The target was a histidine-containing phosphotransfer protein from Triticinae.

Target sequence: MLQDEGNPDFVANVVMLFCEEGERIIGELAKELDQPCVDYGKVDTFVDQLWGSSLYVGAQRVKNTCIQFHECCQEKSKVGCLKTLDYLRNDFYDLCSMFIP

Starting nanobody, numbered sequentially like the target: QVQLVETGGGLVQPGGSLKLSCAASGSISSSNPMGWYRQAPGKQRELVATMLSNGATASEDSVKGRFTISRDNAKNTVYLQMNSLKPEDTAVYYCNALGGARFGSEYWGQGTQVTVSS

Structure prediction before any mutation:
């Protein structure tokens, strides 16, 4: 768990690393969802990676959106996945804007 | 099917060094984020060091410069090199992996005791 008072450099470093990882993963998700035939297994794998990293950062909004995204993958709902990708982008950029100069 | 096994804990004097190993089995890969936590008596478990899915690492401020997380993908093993150990580093250390063969899975080792004492 990250703690502001005891770990200022750690919190900032982990969040910055998470932002770099998340930017890549969100790009891969958009690419996969733009395919004529969506591979929901592959989409789910990327979502799982982002879910895992969100736990180390303590990014509850991202974590919850990843769970929602996973549910859409299980339903094979392209509309649901695209909508949840938009939520994920918003959650992610809200978190990361605090660390971009 | 995923198992994490920690080794390398023990009793060490202040200023000493230990290297913890976490051998992973099953579907854990370099793309799965992994971390080391510790739990001192009477305290909550806290994240000490993490390696995210892209391989980037971070360490908790009080151990920065002393503890280093690393990974050997050929052995499917994550390490925590612990140098300049202090009595306040005394804790049970746990290896953790997140995700893998099943979405949303959390995998924990049994823990290994590190005791820093004269």

All structures and effects below were predicted by computation, and real binding may differ.

## Mutant 1: F103V

F103, in the binder's CDR3, lay against target residues V47, D48, W51, C66, I67 and H70. F103V was predicted to impair binding severely and was dropped. No reliable pose emerged; valine was probably too short to cover this largely hydrophobic patch.

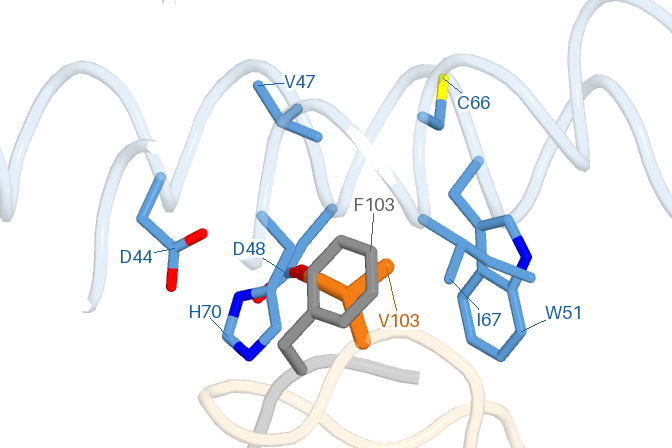
F103V near target V47, W51, I67 and H70, with the old side chain gray, the new one orange and target residues blue. Here and below, any dashes link polar atoms that lie close in one sampled model; only those that persist from model to model count as bonds in the text.

## Mutant 2: N54H+L98A

N54 (CDR2) grazed target L17 and E21, while L98 (CDR3) contacted target W51, G52, L55 and Y56. N54H+L98A was expected to enhance affinity and became the working design. H54 hydrogen-bonded to E21, and A98 retained only G52 and Y56. The added bond may have helped, but neither substitution was tested alone.

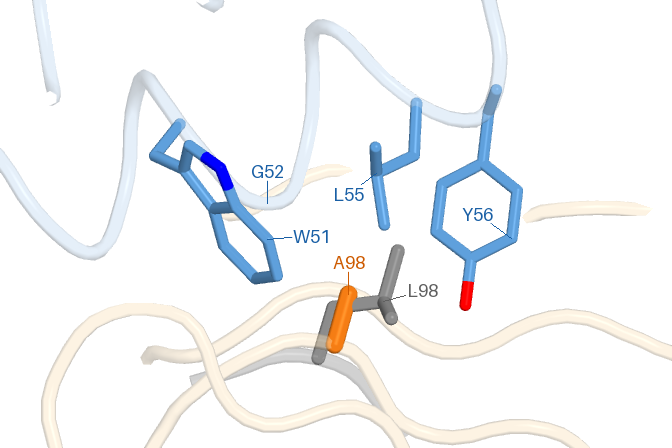
L98A beside target W51, G52, L55 and Y56.

## Mutant 3: S53R

The binder's S53 (CDR2) hydrogen-bonded to target E21 through both backbone and side chain, and touched target Q49. S53R ranked lower and was discarded. Arginine bonded to Q49 and rested on target E21 and I25, but the bonds to E21 disappeared, including that from H54. Repulsion from nearby target R24 may have compounded the loss.

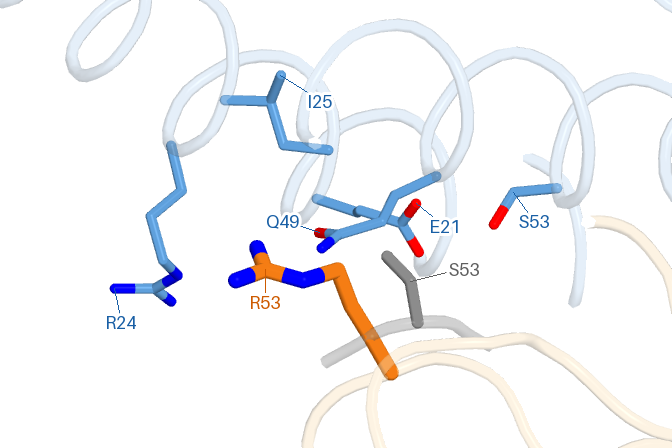
S53R among target E21, R24, I25 and Q49.

## Mutant 4: N96P

N96 (CDR3) contacted target Y56 and hydrogen-bonded to it through backbone and side chain. N96P was expected to be a weaker binder and was not kept. Proline, which cannot donate hydrogen bonds, only brushed Y56, and binder G104 lost its backbone bond to target D48. Both losses plausibly contributed.

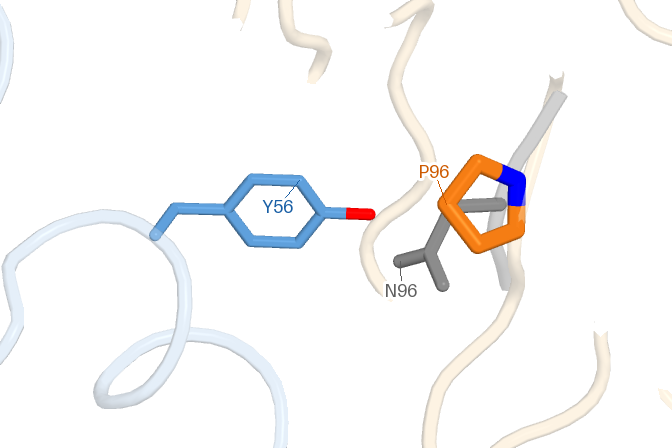
N96P next to target Y56.

## Mutant 5: A56G

The binder's A56 (CDR2) rested on target L17. Predicted binding improved with A56G, which joined the working design. Glycine scarcely reached L17 and H54 lost its bond to E21, but framework D61 gained hydrogen bonds to target N7 and the D9 backbone. A more flexible CDR2 may have let the binder settle differently.

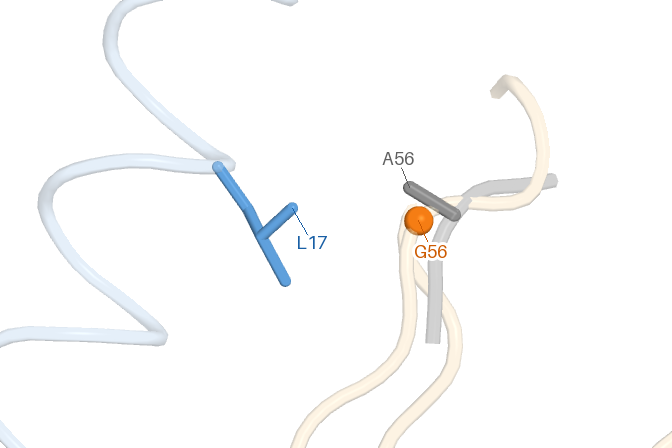
A56G beside target L17.

## Mutant 6: H54P+S105A

H54 (CDR2) now lay against target R24, and S105 (CDR3) skimmed target W51. H54P+S105A left expected affinity essentially unchanged and was not adopted. P54 had no consistent contact, A105 remained peripheral, and binder S53 lost its backbone bond to E21. The histidine's contact therefore appeared dispensable in this combination.

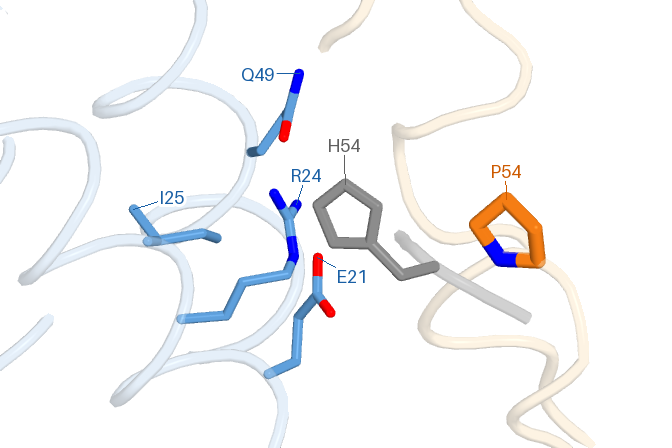
H54P with target E21, R24, I25 and Q49.

## Mutant 7: A58Y+N96F

A58 (CDR2) contacted target F10, and N96 (CDR3) was hydrogen-bonded to target Y56. A58Y+N96F ranked far lower and was rejected. Y58 reached target F10 and V14, while F96 met target L55 and Y56 but lacked the side-chain hydrogen bond. Framework L47 and E60 lost contact with F10. Crowding or the missing bond could have been responsible.

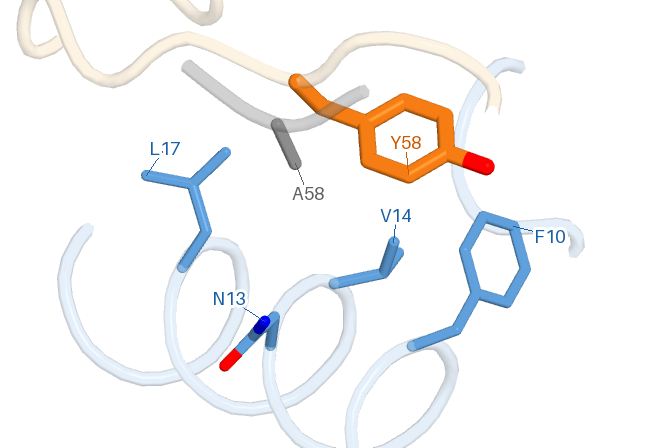
A58Y near target F10, N13, V14 and L17.

## Mutant 8: S31H

S31 (CDR1) made only glancing contact with target Q49. S31H was predicted to bind about as well, and the working design stood. Histidine sat more fully against Q49, but this contact, probably at the interface rim, seemed to add little.

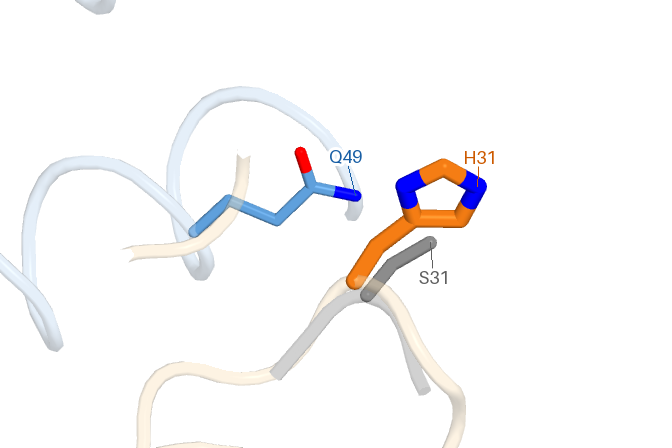
S31H beside target Q49.

## Mutant 9: L52K+A97Y

L52 (CDR2) nestled against target L17, F18, S53 and Y56, whereas A97 (CDR3) hardly met Y56. L52K+A97Y was expected to reduce affinity sharply and was discarded. K52 formed a salt bridge with target E20 and touched L17 and E21, but left the other three residues; Y97 remained marginal. Placing a charge in a hydrophobic site was a likely cost, although the tyrosine could also have contributed.

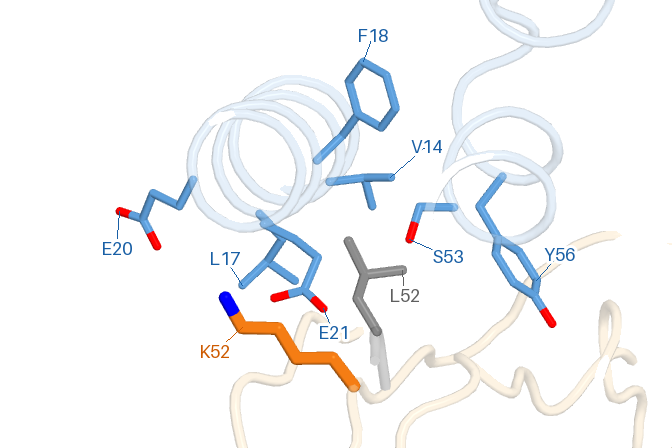
L52K among target L17, F18, E20, E21 and Y56.

## Mutant 10: S59L

S59 (CDR2) lay at the fringe of target F10. S59L ranked about level with the working design and was not retained. Leucine came no further into contact, suggesting that added hydrophobicity here had little to act on.

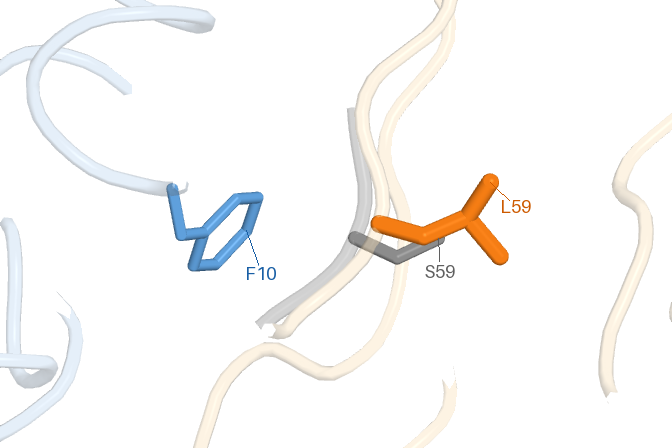
S59L near target F10.

## Mutant 11: F103P

F103 (CDR3) still covered the target patch around V47, W51 and I67. F103P was expected to be a much weaker binder and was dropped. Proline made no lasting contact, and binder G100 lost its backbone bond to target D48, although A101 gained one. As with valine, removing the large ring probably cost the loop its anchor.

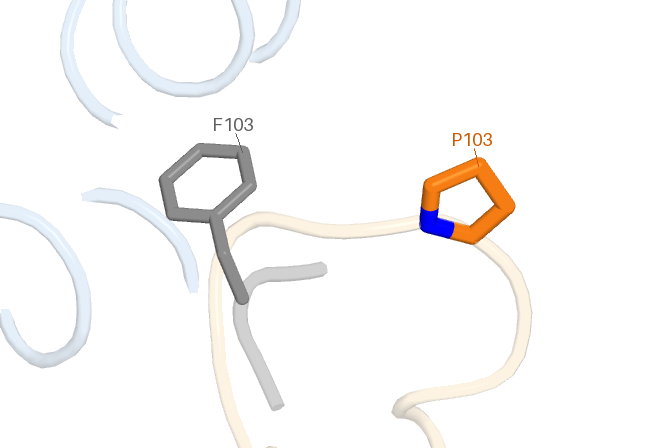
F103P, with the old binder laid onto the new pose and no target residue close enough to be drawn.

## Mutant 12: A98L+R102G

In CDR3, A98 contacted target G52 and Y56, and R102 brushed target D48. A98L+R102G produced no clear change in predicted binding and was set aside. Leucine regained target W51 and L55, while G102 stayed marginal and binder N96 packed less against Y56. In this pairing, broader contact at position 98 brought no evident benefit.

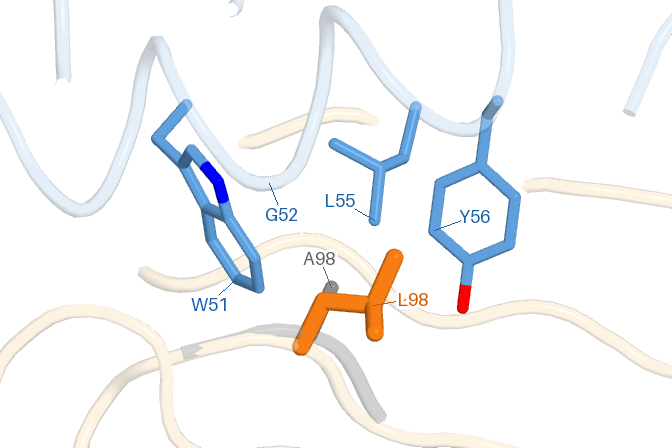
A98L beside target W51, G52, L55 and Y56.

## Mutant 13: T50R

T50 (CDR2) sat against target Y56. T50R was predicted to impair binding greatly and was rejected. Arginine kept that contact and bonded to the Y56 backbone, but binder L47 and A58 lost target F10, and D61 lost its bond to target N7. The long, charged side chain probably pushed this face of the binder away.

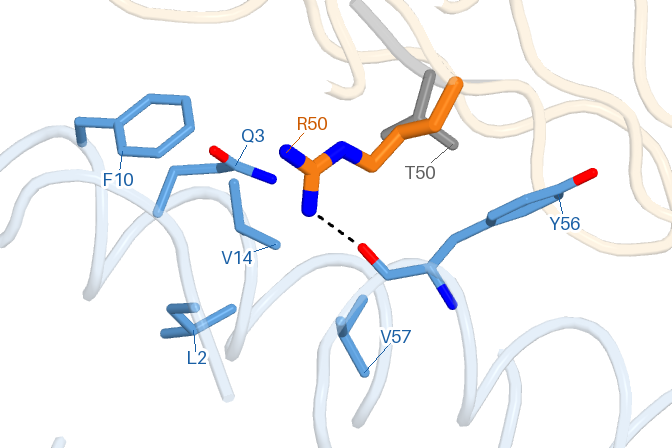
T50R with target F10, V14, Y56 and V57.

## Mutant 14: G35S

G35 (CDR1) made a backbone hydrogen bond to target Y56. G35S ranked higher and was carried into the working design. Serine preserved the bond and added contact with Y56, perhaps filling a small gap, although binder L47 lost touch with that tyrosine. Binder N32 also engaged target D48 and Q49, and T50 reached target F10.

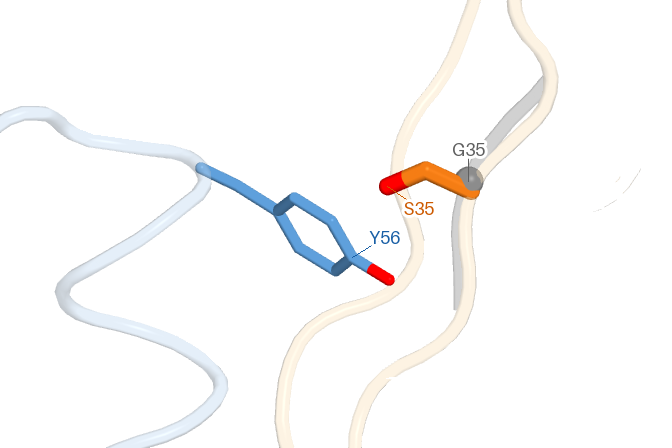
G35S against target Y56.

## Mutant 15: G100T+S105I

In CDR3, the G100 backbone bonded to target D48, and S105 lightly touched target W51. Expected affinity fell steeply with G100T+S105I, which was not kept. The complex could not be placed with confidence. Either β-branched residue might have distorted the loop around F103, but their effects were not separated.

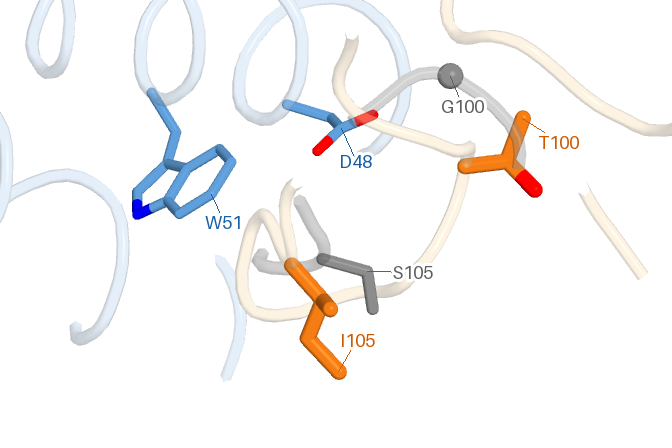
G100T+S105I laid onto the earlier design's pose, with target D48 and W51.

## Mutant 16: H54N+A98L

H54 (CDR2) rested on target R24, while A98 (CDR3) contacted target G52 and Y56 and made a backbone bond to the latter. The double reversion H54N+A98L was expected to be a weaker binder and was discarded. N54 touched target E21 instead, and L98 regained W51 and L55 but lacked the backbone bond. The result agreed with mutant 2, again without singling out either position.

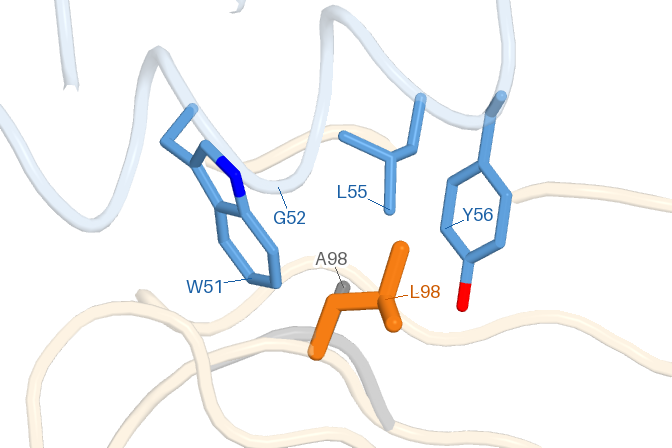
A98L among target W51, G52, L55 and Y56.

## Final design

The best design, mutant 14, carried G35S+N54H+A56G+L98A. It ranked far higher than the starting nanobody, with a confidently predicted interface.

Final sequence: QVQLVETGGGLVQPGGSLKLSCAASGSISSSNPMSWYRQAPGKQRELVATMLSHGGTASEDSVKGRFTISRDNAKNTVYLQMNSLKPEDTAVYYCNAAGGARFGSEYWGQGTQVTVSS

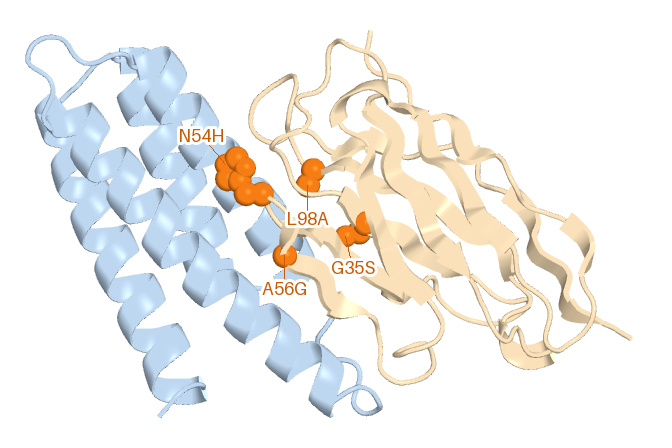
The final complex, with the target pale blue, the binder pale orange and side chains that differ from the start as orange spheres.

The predictions favored a large aromatic residue at binder position 103, covering the helical patch around target V47, W51 and I67, with flanking glycines 100 and 104 bonding to D48. Target Y56 was best served by small or polar binder residues: S35, N96 and A98. Target L17 and F18 appeared to suit a hydrophobic residue at 52, and target E21 and R24 a small hydrogen-bonding one at 53. Binder L47, T50, A58 and E60 surrounded target F10, with D61 bonded nearby. Glycine was preferred to alanine at 56, and H54 was favored together with A98.

The predictions disfavored valine or proline at 103, proline at 96 and arginine at 50 or 53. Lysine at 52, aromatics at 58 and 96, and branched residues at 100 and 105 were also unfavorable, though tested only in pairs. Larger side chains at 31 and 59 offered no predicted gain.